Client: The target is a DUF3291 domain-containing protein from a Bacteroidota bacterium.

Target sequence: MVITVTYIKLRSPWKFFRLSLFGFKVQKQLKSEKGFIKLKNTGFGKDHYTLTAWESEGDLKRFSKSGEHAIAMRSSKELSTEIRIYTYNADSLPGWKDAKHLVFKHGKILNFS

Starting minibinder: FFFFFYFDFEYTKSSKESPKAFLLAAYLQAEPEIRRMARRRGFSRKAVREALRELRETMRELLRQ

Backbone model:
Amino acid sequence: MVITVTYIKLRSPWKFFRLSLFGFKVQKQLKSEKGFIKLKNTGFGKDHYTLTAWESEGDLKRFSKSGEHAIAMRSSKELSTEIRIYTYNADSLPGWKDAKHLVFKHGKILNFS
Amino acid sequence: FFFFFYFDFEYTKSSKESPKAFLLAAYLQAEPEIRRMARRRGFSRKAVREALRELRETMRELLRQ
């Protein structure tokens, strides 16, 4: 399976409300998304993490470029100062300790003003 | 309970939990927490109003979904 870990550093803790609304809209899309396996979220304050698992890299790429996920990514500059993204192959989902290590060590970094 | 907006959630296609109901409950719990923390932690009245405005606007949009 293909796993993506995303870290989002919010501009303020209450931007979480906006983030969670985008997450809800993405979850609705995921019910019909081919190749989706699982979504996990965790976070506190300004620091939030998302884990998604997919059957193939092609399924992940199609999802990431379309629908509610594309809309959420275009809004990310308003919500956050930093995003980190790491995608890799695995047989099982990582625990959060390992997922956080992977995204900070290997993740591609997007910074916004 | 969302002390400093702690959040932990898991979702699959087979999940029976309603994401909307779960999120609405979290938003409803957040309002009194914002007010209590503002009094105890010294948030400005302006910061509190902005936090509550964003919460209410987000909740209103969620209910339209």
């Amino acid at each position: 399976m293909v796993i993506t870990v995303t870290y989002i550093k919010l501009r303020s803790p209450w931007k979480f409300f906006r983030l969670s609304l985008f997450g809800f809209k993405v979850q609705k899309q995921l019910k019909s998304e081919k190749g989706f396996i699982k979504l996990k979220n965790t976070g506190f304050g300004k620091d939030h993490y998302t884990l998604t698992a997919w059957e193939s890299e092609g399924d992940l790429k199609r999802f990431s470029k379309s629908g509610e996920h594309a809309i959420a990514m275009r809004s990310s500059k308003e919500l956050s100062t930093e995003i980190r993204i790491y995608t890799y192959n695995a047989d099982s989902l990582p625990g959060w300790k390992d997922a956080k290590h992977l995204v900070f060590k290997h993740g591609k970094i997007l910074n916004f003003s | 309970f969302f002390f400093f907006f702690y959040f932990d959630f898991e979702y699959t296609k087979s999940s029976k939990e309603s994401p909307k109901a779960f999120l609405l409950a979290a938003y409803l719990q957040a309002e009194p927490e914002i007010r209590r923390m503002a009094r105890r932690r010294g948030f400005s009245r302006k910061a509190v109003r902005e936090a509550l405005r964003e919460l209410r606007e987000t909740m209103r949009e969620l209910l339209r979904q």

Consultant: All the structures and effects we discuss come from computational prediction, not measurement.

Client: What does F4P+Y27F do to the binder?

Consultant: It is predicted to be neutral, so the starting design remains the current lead. Binder loop position 4 has no stable contact with either side chain. Y27, in the first helix, rests against target F17 and hydrogen bonds to its backbone and to target S20. Phenylalanine loses those bonds but lies against both residues, suggesting that the ring matters more than the hydroxyl.

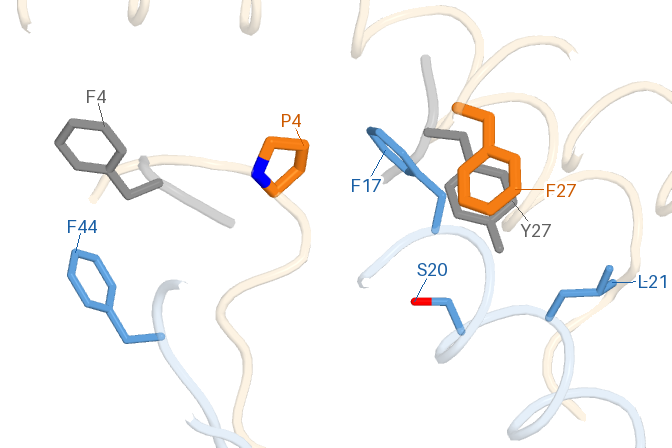
Y27F and F4P with target F17, S20, L21 and F44, showing old side chains in gray, new ones in orange and target residues in blue. The close-ups each come from a single predicted structure, whose polar contacts are dashed; the text goes by what most predictions agree on, which may be fewer bonds.

Client: And A51W+E54Y, in the second helix?

Consultant: That is a large predicted loss. Binder A51 sits against target W14, while E54 only grazes target W14, K15 and R18. The variant cannot be placed reliably, so its contacts are unknown. Two bulky rings may crowd W14, and tyrosine removes a negative charge beside two basic residues.

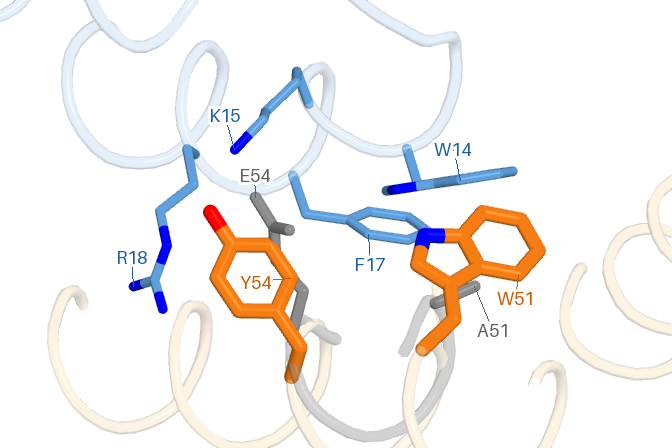
E54Y and A51W overlaid on the earlier pose, with target W14, K15, F17 and R18.

Client: What about E10P+Y27D?

Consultant: It scores far below the current lead, with no dependable binding mode. E10, on the binder's strand, lies against target K38 and K40 and forms a salt bridge with K38. Proline removes that charge and suits strands poorly, while aspartate at 27 puts a charge where a ring covered target F17. Either could be responsible.

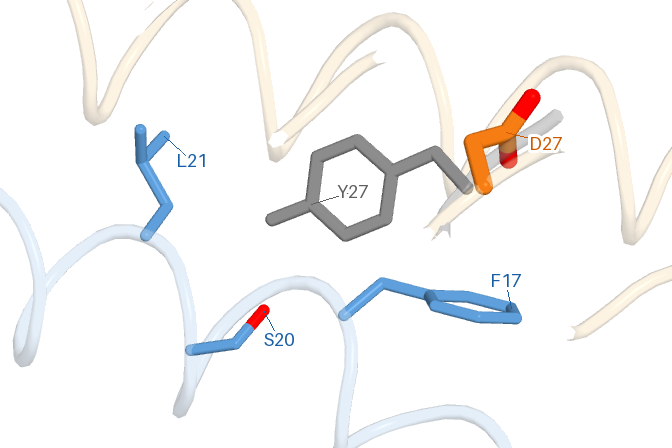
Y27D overlaid on the earlier pose, with target F17, S20 and L21.

Client: How does K20L+E57L fare?

Consultant: The predicted effect is negative. In the current lead, binder K20 leans on target F24, and E57 forms a salt bridge with target R18. Leucine cannot keep that bridge, which may explain the loss, but the variant's placement is too uncertain to tell.

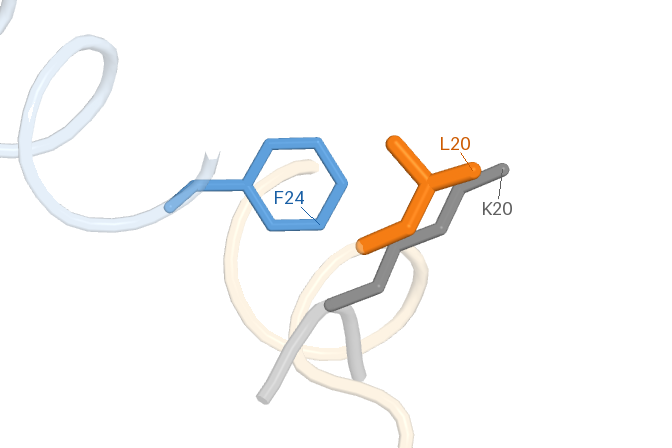
K20L beside target F24.

Client: What happens with K13G+L55V?

Consultant: The pair is predicted to be strongly deleterious, and no trustworthy complex emerges. Binder K13, in the loop after the strand, touches target K31 and F36 and hydrogen bonds to the backbone of target E33. Glycine has no side chain to do this. Valine may also fall short of target F17, which L55 reaches from the second helix.

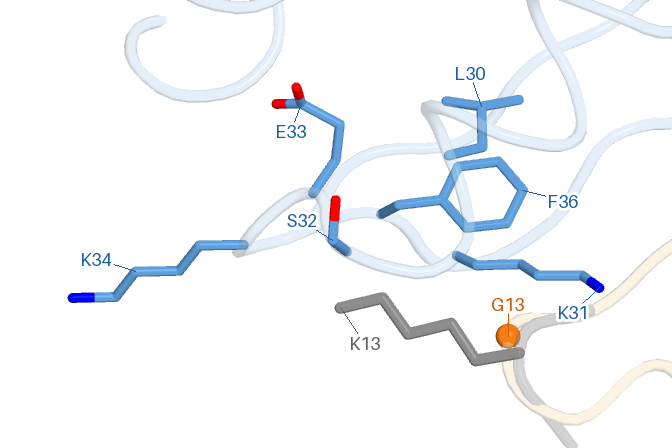
K13G with target K31, E33, F36 and their neighbors.

Client: And E10L+L62Y?

Consultant: The prediction is a large loss, without a reliable pose. Leucine at binder position 10 cannot form the salt bridge to target K38. Binder L62 nestles against target L21 and F24, where a larger, more polar tyrosine may fit badly. The two effects cannot be separated.

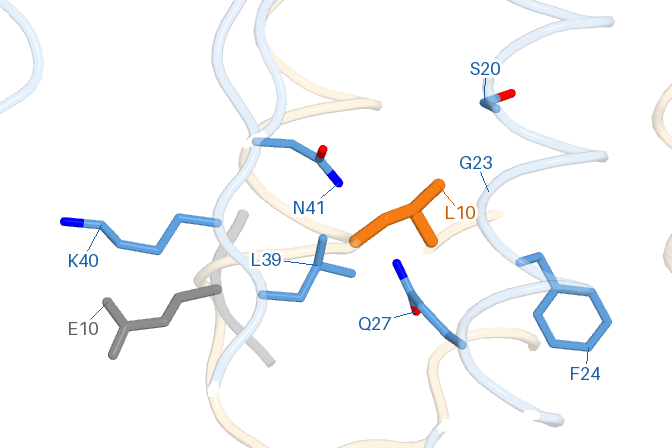
E10L overlaid on the earlier pose, with target residues including Q27, L39, K40 and N41.

Client: What does S15Y+T58E give?

Consultant: It scores well below the current lead, and its position on the target is unresolved. Binder loop residue S15 only brushes target K31, whereas T58 in the second helix meets target F17 and L21. A charge on that hydrophobic patch is a plausible cost, though the added tyrosine could contribute.

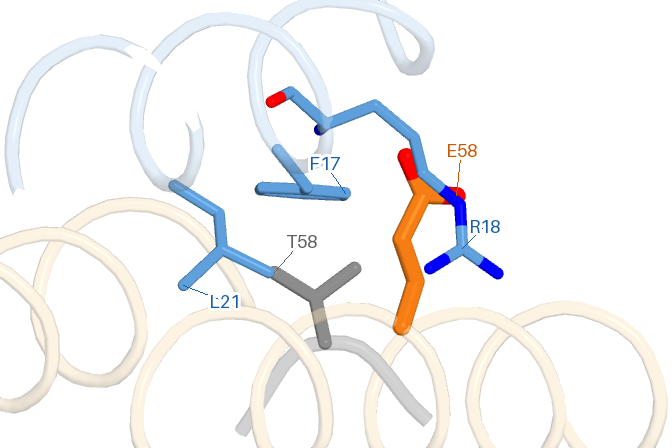
T58E overlaid on the earlier pose, with target F17, R18 and L21.

Client: How about Y6R+E10D?

Consultant: The predicted effect is strongly negative, with no reliable new contacts to inspect. Binder Y6, just before the strand, rests on target F44, and arginine replaces its ring with a flexible, charged chain. Aspartate preserves the charge of E10 but is one carbon shorter, perhaps too short to reach target K38.

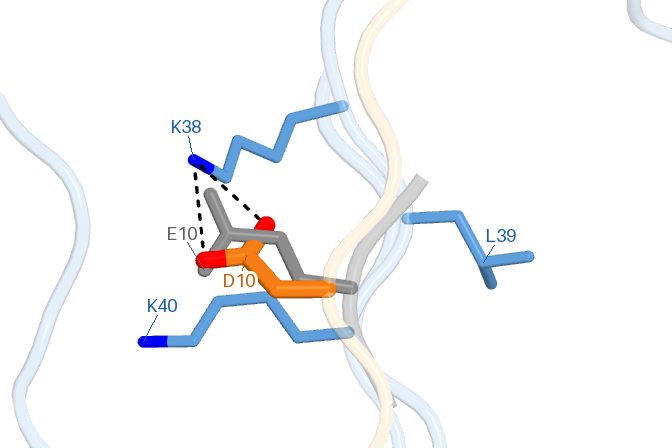
E10D with target K38, L39 and K40.

Client: And Y6W+A51V?

Consultant: This variant is predicted to be highly deleterious and has no well-defined pose. Both binder side chains grow, position 6 beside target F44 and position 51 beside target W14. Crowding is possible at either, and beta-branched valine also suits a helix less well than alanine.

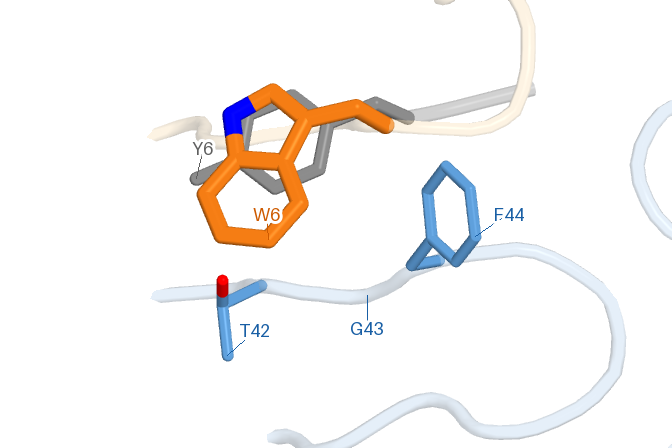
Y6W with target T42, G43 and F44.

Client: What do you make of D8E+A47E?

Consultant: It is a predicted gain and becomes the current lead. Binder strand position 8 only skims target N41, T42 and W96, before and after. Position 47, in the second helix, likewise stays at the fringe of target W14. The contacts do not explain the gain, though extra negative charge might suit this lysine-rich target.

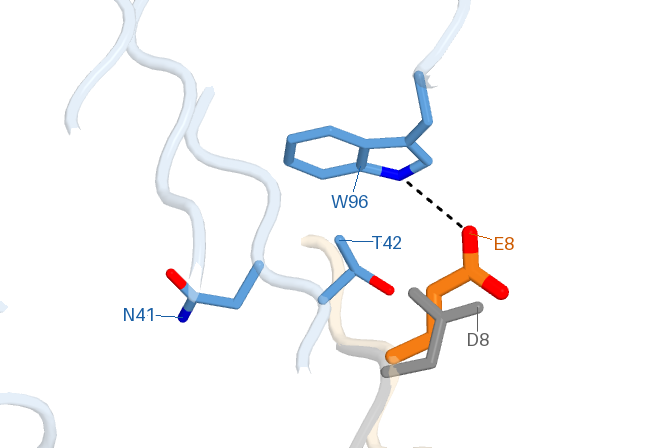
D8E with target N41, T42 and W96.

Client: What does F9M+A26L do on that background?

Consultant: It scores above the current lead and replaces it. On the binder's strand, methionine keeps phenylalanine's contact with target Q27 and the backbone hydrogen bond to target N41. In the first helix, A26 has no steady contact, but leucine reaches target F16. The salt bridge from binder E57 to target R18 also reappears. Added hydrophobic contact is an appealing explanation, though neither substitution is tested alone.

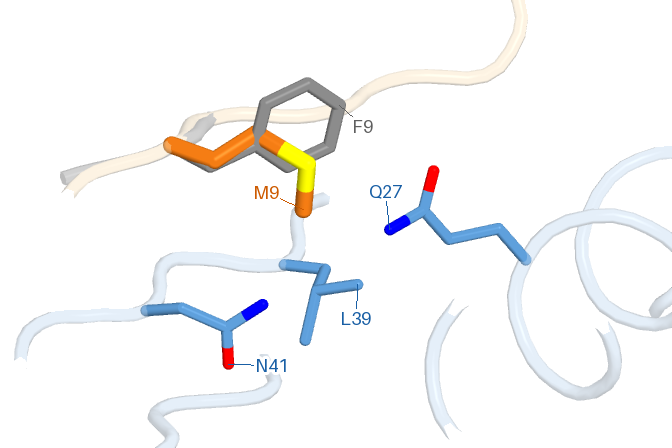
F9M with target Q27, L39 and N41.

Client: And F7I+K13D?

Consultant: That brings a predicted loss. Isoleucine still touches target F16, but the backbone hydrogen bond from binder F7 to target G43 disappears. Aspartate at 13 loses lysine's contact with target K31 and its bond to target E33, and scarcely reaches target F36. Both ends of the binder's strand appear less well anchored.

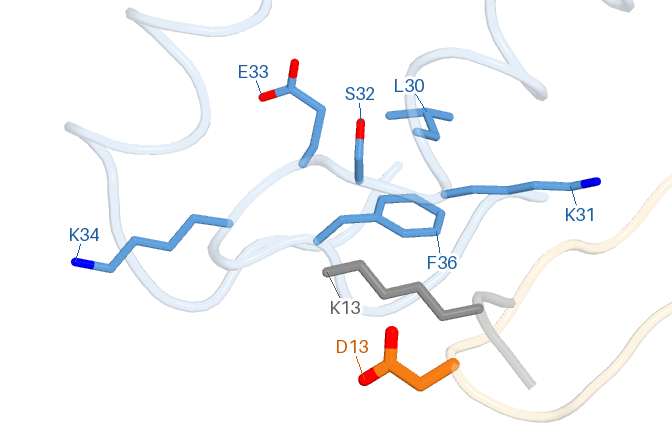
K13D with target K31, E33, F36 and their neighbors.

Client: What about F22I+K46A?

Consultant: The predicted effect is negligible, and the current lead stays. These binder positions, one in each helix, make no lasting target contact before or after. Binder F43 gains a contact with target W14, without evident benefit.

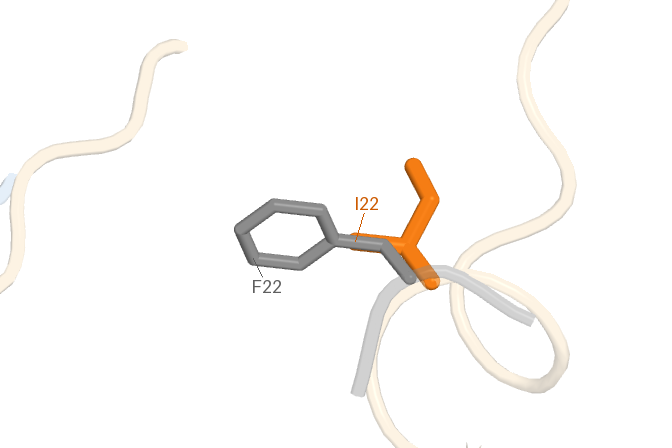
F22I, with no target residue close enough to draw.

Client: How does F2M+E50Q compare?

Consultant: It scores level with the current lead and is not kept. Neither binder position 2, in the opening loop, nor position 50, in the second helix, engages the target steadily in either design, which fits the lack of change.

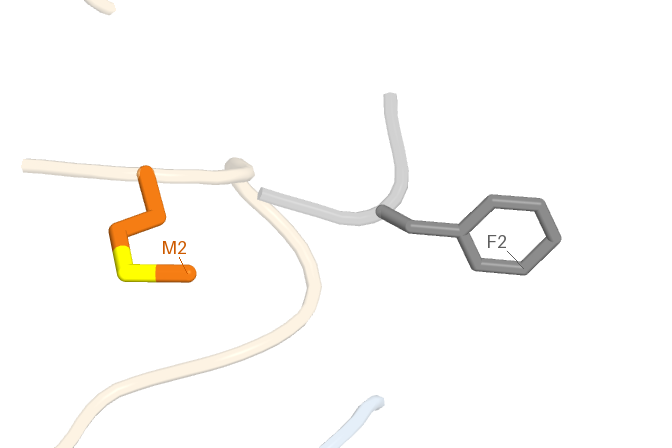
F2M with the old binder overlaid on the new pose and no target residue near enough to show.

Client: And F5L+Y6H?

Consultant: The pair is predicted to be neutral, so it is not carried forward. Leucine retains binder F5's contact with target F44 but loses its backbone hydrogen bond to target G45. Histidine at 6 gives up tyrosine's firm contact with F44 and only skirts target T42, G43 and F44. This loop seems to tolerate some loosening.

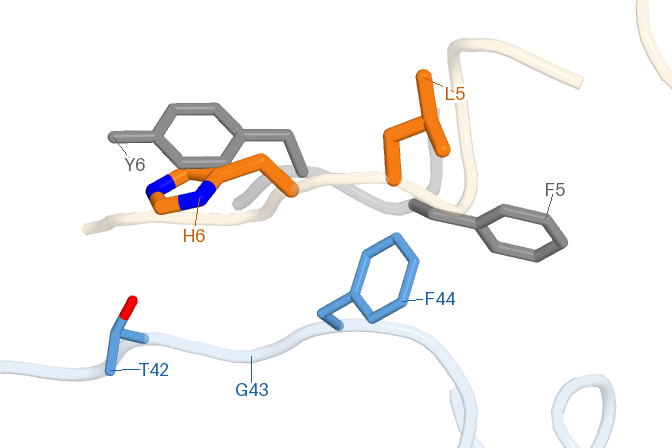
F5L and Y6H with target T42, G43 and F44, the old binder overlaid on the new pose.

Client: What comes of F1Q+T58A?

Consultant: It is predicted to be beneficial and becomes the current lead. Binder position 1 has no stable contact either way. T58 touches target F17, R18 and L21, while alanine touches only F17. Elsewhere, binder P19 gains target Q27, and binder E50 meets target W14 and hydrogen bonds to target S12. A small, helix-favoring residue may let the helices settle better, though F1Q could share the credit.

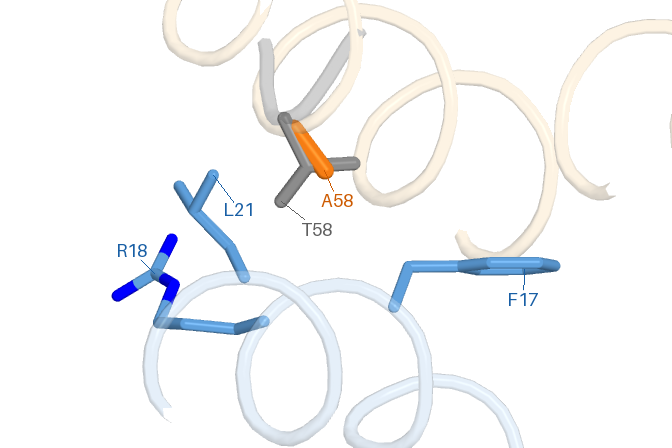
T58A with target F17, R18 and L21.

Client: What about F5L+L28N?

Consultant: It scores about the same as the current lead, which stands. Here binder F5 only grazes target G43, F44 and G45. Leucine contacts target W14 and forms a backbone hydrogen bond with G45, yet no advantage follows. Position 28, in the binder's first helix, makes no steady contact with either residue.

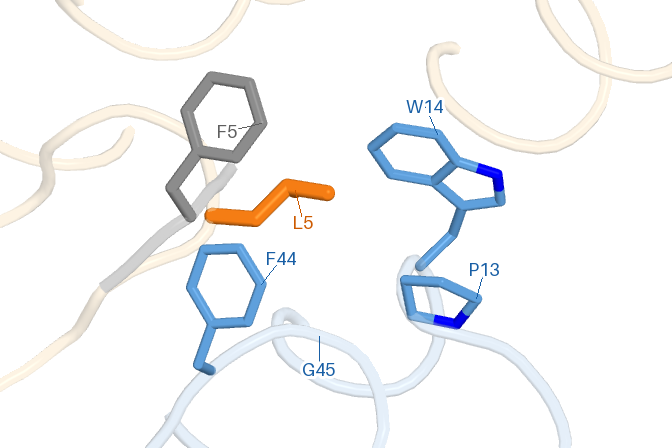
F5L with target P13, W14, F44 and G45.

Client: And E10D+S14I?

Consultant: The result is a large predicted loss. Aspartate loses binder E10's contacts with target K38 and K40, including the salt bridge. Its neighbors suffer too: binder M9 loses its side-chain contact with target N41, and Y11 loses target F36 and its backbone hydrogen bond to target L39. Binder loop position 14 has no steady contact before or after. The shorter acid probably loosens the strand, although isoleucine could disturb the loop.

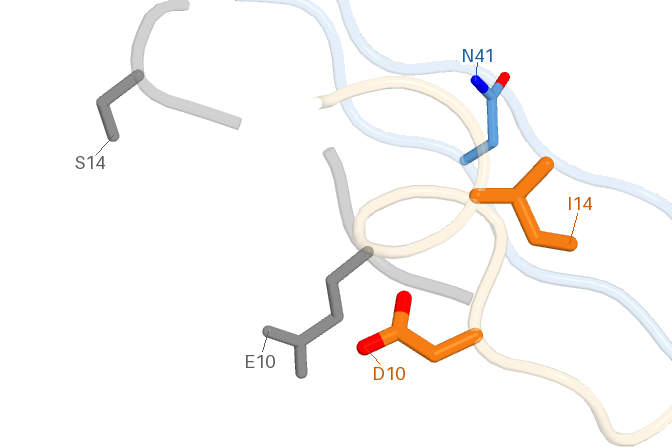
E10D and S14I with target N41, the old binder overlaid on the new pose.

Client: How does F5L+K16V do?

Consultant: Its predicted effect is neutral. Leucine at binder position 5, like phenylalanine, makes only glancing contacts around target G43 to G45, now extending to P13 and W14. Binder loop position 16 stays unengaged. The hydrogen bond from binder E50 to target S12 disappears at no apparent cost.

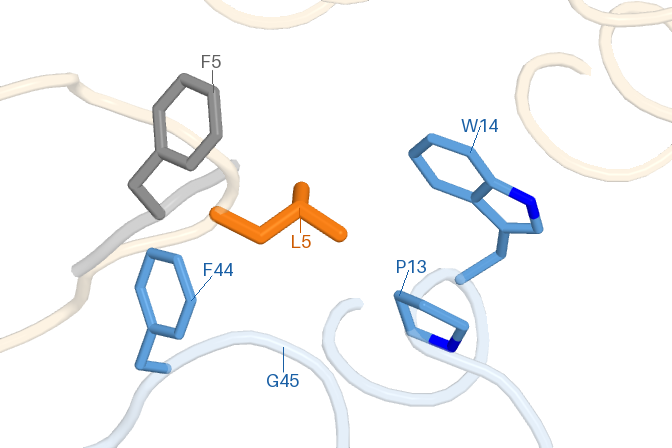
F5L beside target P13, W14, F44 and G45.

Client: Which design is best overall?

Consultant: The current lead, carrying D8E+A47E, F9M+A26L and F1Q+T58A. It scores far above the start and has a confidently predicted interface, though actual binding is unknown.

Final sequence: QFFFFYFEMEYTKSSKESPKAFLLALYLQAEPEIRRMARRRGFSRKEVREALRELREAMRELLRQ

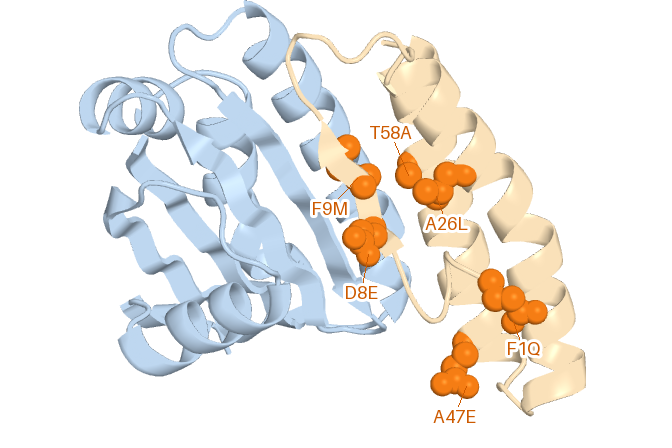
The final complex, with the target in pale blue, the binder in pale orange and side chains that differ from the start as orange spheres.

Client: So what does this target want from a binder?

Consultant: The predictions favor a strand paired with the target's own, with backbone hydrogen bonds from binder F7, M9 and Y11 to target G43, N41 and L39. They favor glutamate at 10, reaching target K38, and a long lysine at 13, reaching target K31, E33 and F36. Every variant replacing either scores lower, even with aspartate at 10, though each also carries a second substitution.

They also favor hydrophobic cover for the target's helix: leucine at binder position 26 against F16, an aromatic ring at 27 and leucine at 55 against F17, and leucine at 62 against L21 and F24. Small alanines suit 51 and 58, facing target W14 and F17. Around that patch, binder glutamates 54, 57 and 61 pair with target K15, R18 and K25.

Binder positions 2, 5, 16, 22, 28 and 46 appear tolerant. Since all substitutions come in pairs, the warnings are inferences, but the predictions argue against bulk at 51, charge at 27 or 58, removing the acid at 57, and shortening the side chains at 10 and 13.